Scientist: The target is a DUF721 domain-containing protein from the Parcubacteria group.

Target sequence: MPFEKLDNLMSGSLQRAGAAGKVRAAIVANTTLLVIKERFGSKTDQLIVRRFKDGKVTLVCGTSVLAEDIRLVANELIEEINHHLESDVVKQLVAVT

Starting minibinder sequence: MTKEEVEKEQKELVEEVAKKYGLSKEDEEKLLKIALKNPLASFSEIINILEKNGVKLKDLIKIHMGFARIYLKMLKLQ

The two are predicted to dock like this:
């Protein structure tokens, strides 16, 4: 499941950030995945968040088609993510394959 | 704040969610177990339970944030 892979990859970064930072990063990453999954559906089965740092969420997309789709609407996604978080914490989405 | 008080907060959130969305007793018990152990590690299981019961994106996010914020209180006790 994409969310399980996210949790595994995030643990390294969370260990260095302290408890509050770990929880914040998990909330941001999981909200990002939920928002993107809502828009693109099953295309996101391989989607994982590699890292959240300094306002940048790095997404491993599994296909170049999804990565390009995300890049095209990145600003809309960022606005929606931050709206749900009620905070302007995501500045950039970086979609890679 | 004590460990027992934080666990009570998680239980109360689970009970609120179960009542609002009509979760079965089995689903409520699964959600409580996850919330008391580590709701961040079992995020996808939480989402699967909630989506199965008709919870939509906005409420999925709010519920997850609620579990995470309460879990942070537990981490601060250590």
């Amino acid at each position: 499941m994409p969310f399980e892979k996210l949790d595994n990859l995030m643990s390294g970064s969370l260990q260095r950030a302290g408890a509050a930072g770990k929880v914040r990063a998990a909330i941001v990453a999981n909200t990002t995945l939920l928002v993107i999954k809502e828009r693109f559906g099953s295309k996101t089965d391989q989607l994982i968040v590699r890292r959240f740092k300094d306002g940048k969420v790095t997404l491993v997309c599994g296909t170049s088609v999804l990565a390009e789709d995300i890049r095209l609407v990145a600003n809309e996604l960022i606005e929606e993510i931050n709206h749900h978080l009620e905070s302007d914490v995501v500045k950039q989405l970086v979609a890679v394959t | 704040m004590t460990k027992e008080e934080v666990e009570k907060e998680q239980k109360e959130l689970v009970e609120e969610v179960a009542k609002k969305y009509g979760l079965s007793k089995e689903d409520e018990e699964k959600l409580l177990k996850i919330a008391l152990k580590n709701p961040l590690a079992s995020f996808s299981e939480i989402i699967n339970i909630l989506e199965k019961n008709g919870v939509k994106l906005k409420d999925l996010i709010k519920i997850h944030m609620g579990f995470a914020r309460i879990y942070l209180k537990m981490l601060k006790l250590q």

The structures and binding effects are all computed, not measured, and may be mistaken.

In the first round, what does p.Leu72Thr do to the binder?

Colleague: It is predicted to bind worse, so the starting design stays. Leu72, in the binder's fourth helix, rests against the target's Ala19, Ala20 and Val23. Threonine only grazes the last two. It is shorter and more polar, and probably covers this nonpolar patch less well.

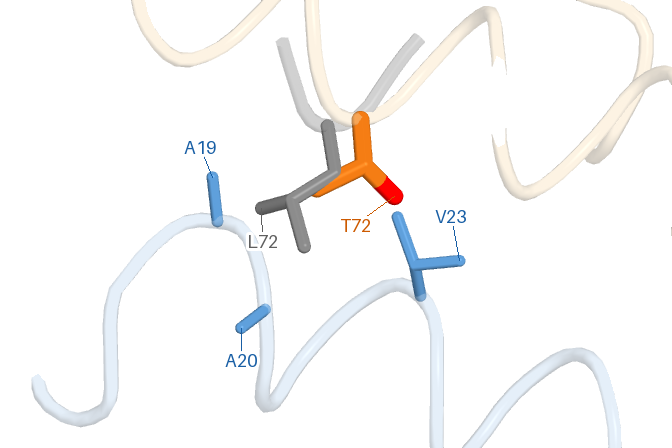
The p.Leu72Thr edit near target Ala19, Ala20 and Val23, with the old side chain gray, the new one orange and target residues blue. Here and below, any dashes link polar atoms that lie close in one sampled model; the text goes by what most predictions agree on, which may be fewer bonds.

Scientist: What about p.Lys76Ala, a turn farther along that helix?

Colleague: The calculation disfavors it, and it is dropped. Lys76 has no lasting contact with the target. Alanine gains one with target Leu14, but binder Leu72 loses touch with target Ala19. That trade may be unfavorable, though the contacts don't settle it.

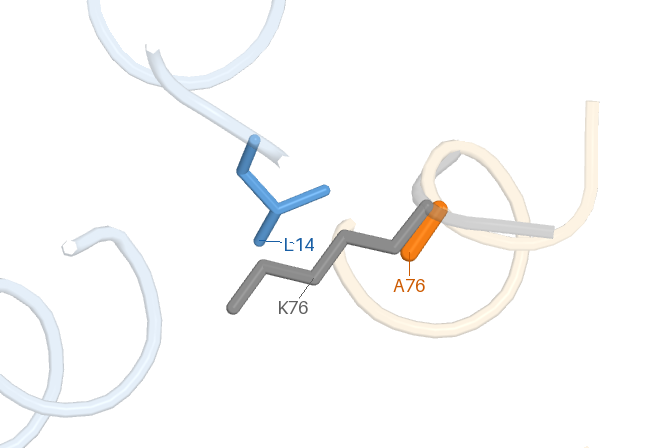
The p.Lys76Ala edit near target Leu14, with the old binder laid onto the new pose.

Scientist: How does p.Glu51Thr fare in the third helix?

Colleague: It is predicted to bind better and becomes the best design so far. Glu51 forms a salt bridge with target Lys37, while threonine makes no consistent target contact, so the contacts don't explain the gain. Exposed salt bridges often contribute little, because water solvates both charges well, and this one appears dispensable.

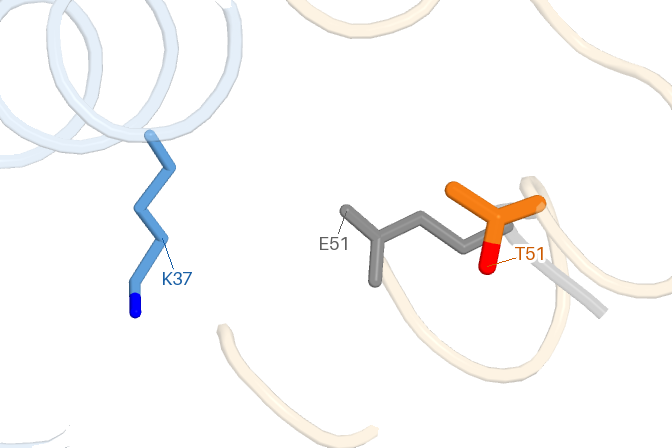
The p.Glu51Thr edit near target Lys37.

Scientist: With Thr51 in place, what happens with p.Leu40Pro?

Colleague: Predicted binding is far worse, so Leu40 stays. This third-helix leucine lies against target Val23 and Ala26. Proline merely brushes those two and target Phe3, and the binder shifts. Binder His64 picks up target Ile27 but loses its hydrogen bond to target Asn30. Proline has less reach and constrains the backbone, and either could unsettle the fit.

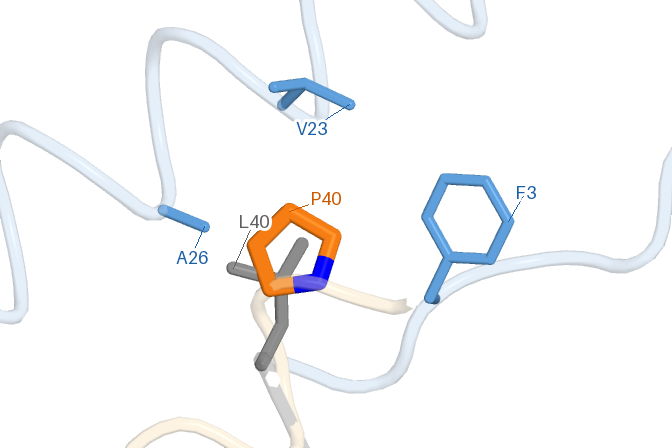
The p.Leu40Pro edit near target Phe3, Val23 and Ala26.

Scientist: And the combination p.Leu40Pro/p.Leu57Val?

Colleague: It too is strongly disfavored by the calculation and set aside. The binder moves, its Pro40 keeps target Val23 but not Ala26, and its Tyr71 comes against Val23 as well. In the fourth helix, Val57 touches target Leu34 and Glu38, just as leucine does. Since proline alone is already so costly, we learn little about the valine.

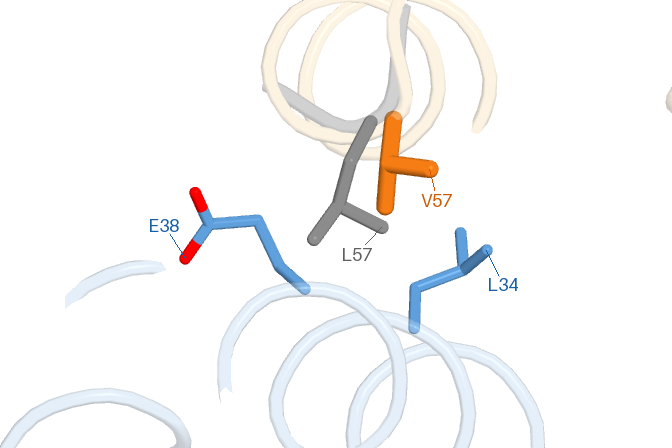
The p.Leu57Val edit near target Leu34 and Glu38, with the old binder laid onto the new pose.

Scientist: What does p.Leu72Thr do now that the binder carries Thr51?

Colleague: Here it is predicted to bind far worse, and leucine is retained. Again, packing against target Ala19, Ala20 and Val23 dwindles to a light touch on the last two, and this time the binder also shifts. Both backgrounds suggest that the position needs a sizable nonpolar side chain.

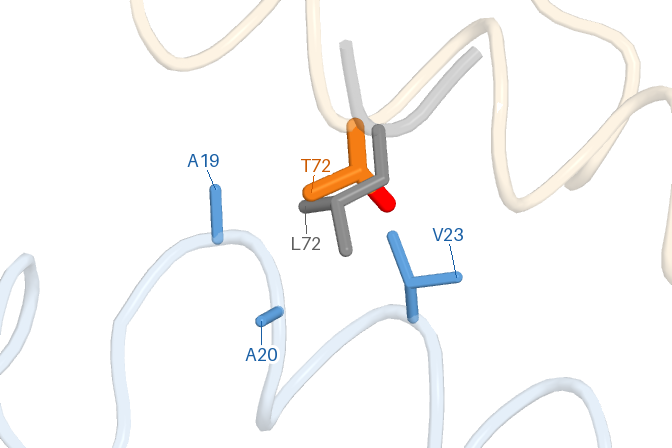
The p.Leu72Thr edit near target Ala19, Ala20 and Val23.

Scientist: The next round is p.His64Leu, in the fourth helix.

Colleague: The calculation disfavors it heavily, so it goes no further. His64 both lies against target Asn30 and hydrogen-bonds to it. With leucine, the binder has no reliable predicted placement, so there are no new contacts to describe. A leucine side chain cannot hydrogen-bond, which may leave the asparagine's amide without a partner.

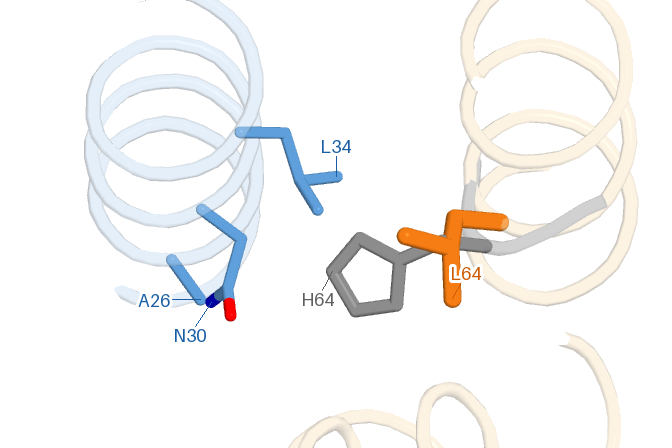
The p.His64Leu edit near target Ala26, Asn30 and Leu34.

Scientist: What comes of p.Met1Pro/p.Phe43Leu?

Colleague: The pair is favored by the calculation, giving a new best design so far. Binder position 1, in a loop, has no persistent target contact with either residue. In the third helix, Leu43 meets target Asn30 and Leu34 as phenylalanine does, but the binder settles differently. Its Leu40 gains target Ile27 and a backbone hydrogen bond to target Asn30, and its Leu57 trades target Leu34 for Lys37. Binder Ile61 and Leu72 let go of target Thr31 and Ala20, respectively. This round alone cannot divide the credit between the edits.

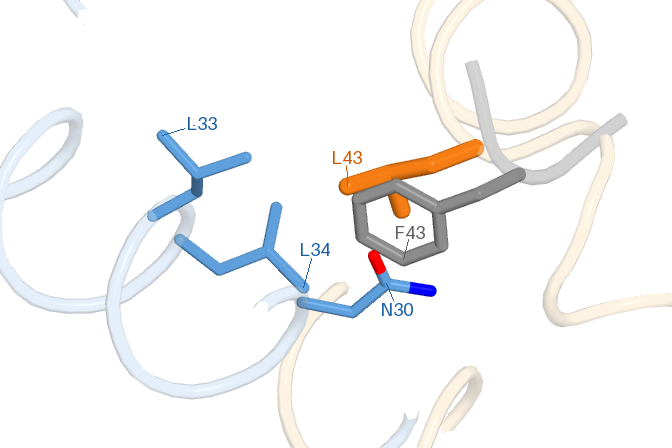
The p.Phe43Leu edit near target Asn30, Leu33 and Leu34.

Scientist: On that design, what is the effect of p.Leu40Asp?

Colleague: It is predicted to bind much worse and is discarded. Leu40 now sits against target Ala26 and Ile27, with its backbone bonded to Asn30. Aspartate holds no target contact, and the binder adopts a different pose. Burying a carboxylate against nonpolar residues is costly, which probably explains the move.

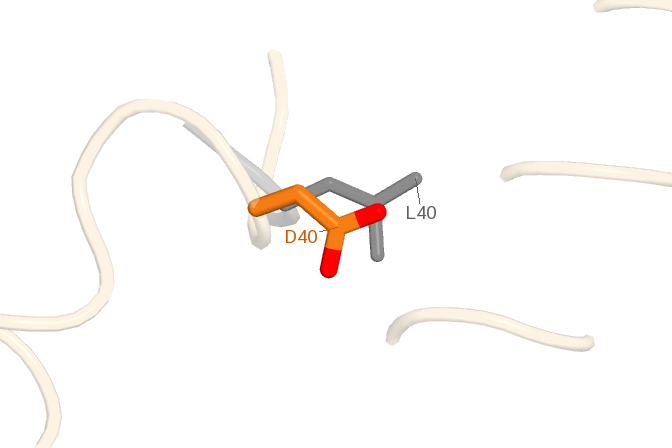
The p.Leu40Asp edit, with the old binder laid onto the new pose and no target residue close enough to draw.

Scientist: What about p.Leu43Phe, which restores the original residue but leaves Pro1?

Colleague: That is strongly disfavored by the calculation, so Leu43 stays. Phenylalanine still touches target Asn30 and Leu34, but the pose moves. Binder Leu40 loses target Ile27 and the backbone bond to Asn30, and binder Leu57 goes from target Lys37 back to Leu34. Binder Ile61 regains target Thr31, and binder Lys58 reaches target His84, without making up the loss.

This isolates position 43 and points to leucine as the useful half of the earlier pair. I infer that its smaller side chain lets the third helix seat better than the rigid ring does.

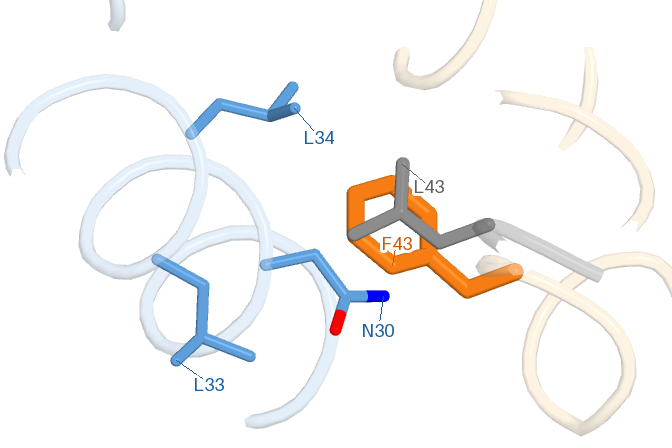
The p.Leu43Phe edit near target Asn30, Leu33 and Leu34.

Scientist: How does p.His64Thr compare with the best design so far?

Colleague: It is predicted to bind far worse, and histidine remains. His64 now lies against target Leu34 as well as Asn30, and still hydrogen-bonds to the latter. The threonine variant cannot be placed with confidence. Threonine can form hydrogen bonds but may be too short here. Taken with the leucine result, this suggests the site needs both reach and a polar group.

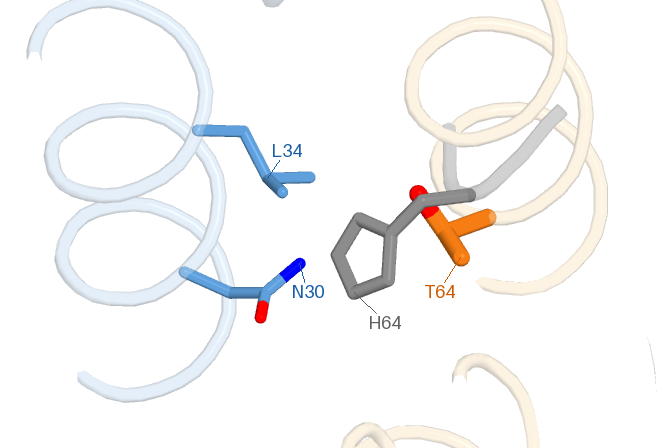
The p.His64Thr edit near target Asn30 and Leu34.

Scientist: One helical turn along, what does p.Ala68Met do?

Colleague: The calculation disfavors it by a wide margin, so Ala68 is kept. Its methyl group sits against target Ile27, whereas methionine yields no trustworthy pose. The helices probably approach too closely here to admit a long side chain, even a nonpolar one.

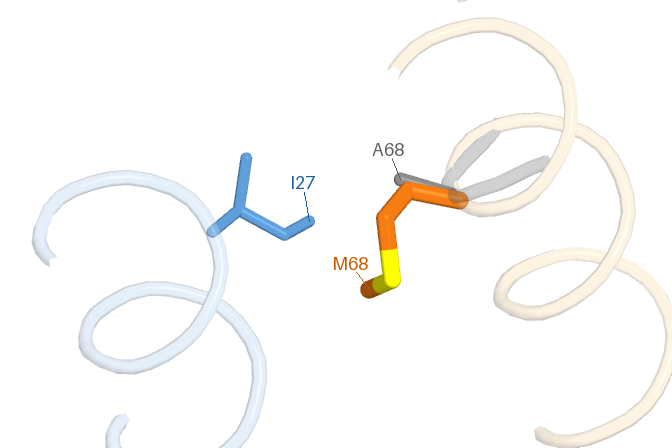
The p.Ala68Met edit near target Ile27, with the variant laid onto the earlier design's pose.

Scientist: And p.Ile70Phe, in the same helix?

Colleague: Much worse binding is predicted, and the edit is left behind. Neither residue makes a stable target contact, yet the binder shifts and its Arg69 loses a salt bridge to Glu86, in a target loop. The ring might disturb the binder's own packing, but the contacts don't establish the cause.

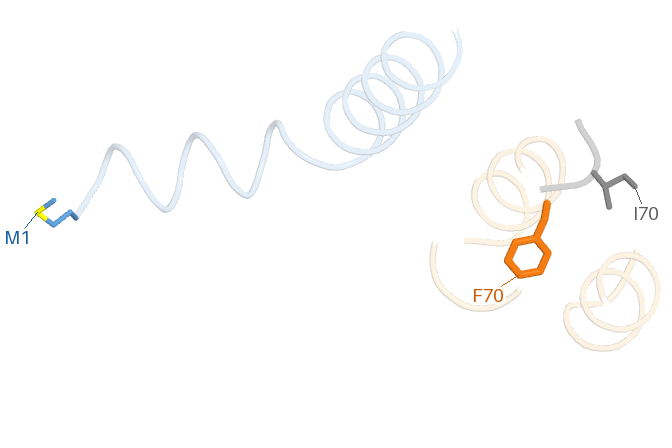
The p.Ile70Phe edit near target Met1.

Scientist: What happens with p.Leu43Glu?

Colleague: It is predicted to bind far worse, so leucine stays again. Leu43 fits against target Asn30 and Leu34, while glutamate leaves the binder without a dependable pose. A charge beside Leu34 would likely lose water with little compensation. Together with phenylalanine, this argues for a medium-sized nonpolar side chain.

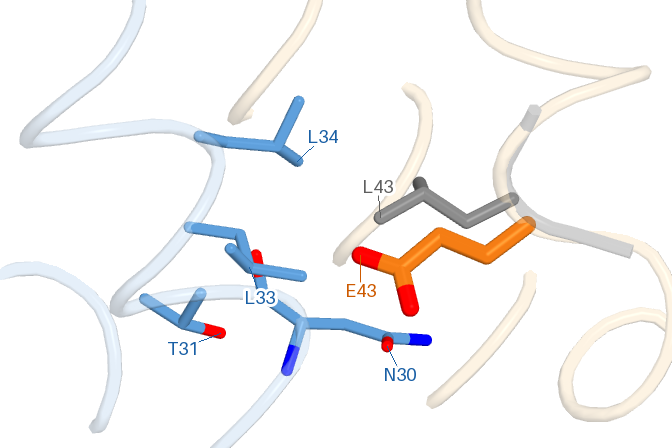
The p.Leu43Glu edit near target Asn30, Thr31, Leu33 and Leu34, with the variant laid onto the earlier design's pose.

Scientist: What does p.Lys76Ala do on the current design?

Colleague: This time it is favored by the calculation, and it joins Pro1, Leu43 and Thr51 in the best design so far. Neither lysine nor alanine keeps a target contact, so the contacts offer no explanation. The same edit is disfavored on the starting design, where binder Leu72 loses a contact. Its effect seems to depend on the rest of the binder and how it sits.

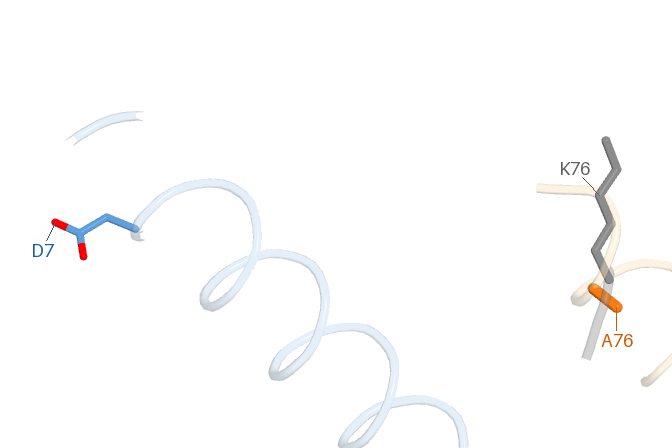
The p.Lys76Ala edit near target Asp7.

Scientist: From there, how does p.Leu36Asn/p.Leu57Val fare?

Colleague: The pair is predicted to bind much worse and isn't carried forward. Binder position 36, in the second helix, has no regular target contact before or after. Val57 keeps leucine's contacts with target Lys37 and Glu38 and adds Leu34. However, binder His64 loses its hydrogen bond to target Asn30, and binder Leu75 leaves target Val23. Asparagine could weaken the binder's fold, or valine could alter its seating, but neither edit is tested alone.

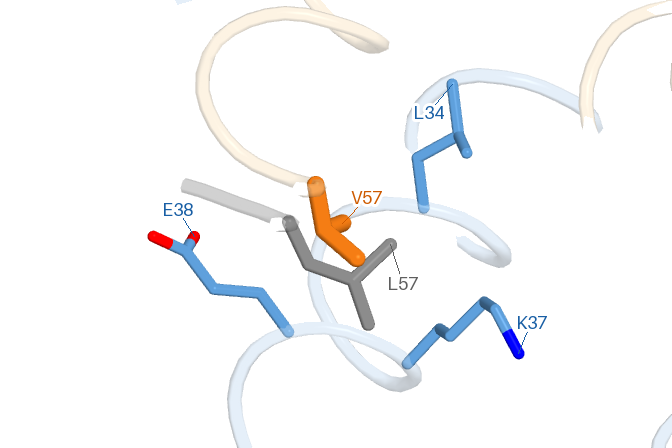
The p.Leu57Val edit near target Leu34, Lys37 and Glu38.

Scientist: And p.Ala68Gly/p.Tyr71Leu, both in the fourth helix?

Colleague: The calculation disfavors them, so neither is kept. Glycine only skims target Ile27, where alanine makes firm contact. Leu71 grazes target Val23, where tyrosine has no sustained contact, and binder Met65 gains target Leu85. Glycine removes a methyl group and tends to destabilize helices, which could account for the result, but the leucine may contribute too.

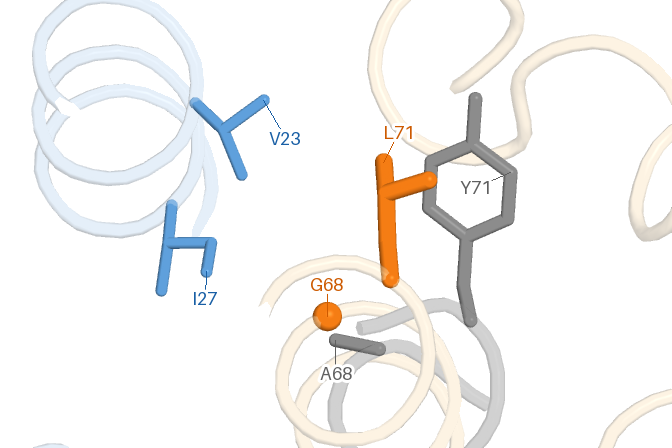
The p.Ala68Gly/p.Tyr71Leu edits near target Val23 and Ile27.

Scientist: Which design is best overall?

Colleague: The one carrying p.Met1Pro/p.Phe43Leu/p.Glu51Thr/p.Lys76Ala. It is predicted to bind far better than the start, with a confidently modelled interface.

Its sequence is: PTKEEVEKEQKELVEEVAKKYGLSKEDEEKLLKIALKNPLASLSEIINILTKNGVKLKDLIKIHMGFARIYLKMLALQ

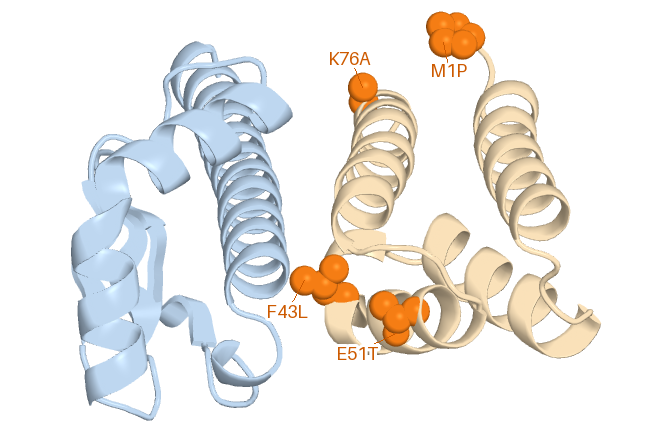
The whole final complex, with the target pale blue, the binder pale orange and side chains that differ from the start as orange spheres.

Scientist: So what does this target want from a binder?

Colleague: The predictions favor nonpolar cover, from the binder's third and fourth helices, over the target's helical face at Val23, Ala26, Ile27 and Leu34. They favor leucine at binder positions 40, 43 and 72, and a small alanine at 68 opposite target Ile27. They also favor satisfying target Asn30, here through hydrogen bonds from binder His64 and the backbone of binder Leu40.

Binder Ile47, Leu57, Leu60, Ile61, Met65 and Leu75 extend the modelled packing, while binder Lys58 meets target Glu38 and binder Arg69 pairs with target Glu86. None of these is tested on its own. The salt bridge to target Lys37 appears unnecessary.

On the binder, the predictions argue against acidic residues at 40 or 43, proline at 40, phenylalanine at 43 or 70, methionine at 68, threonine at 72, and replacing His64 with leucine or threonine.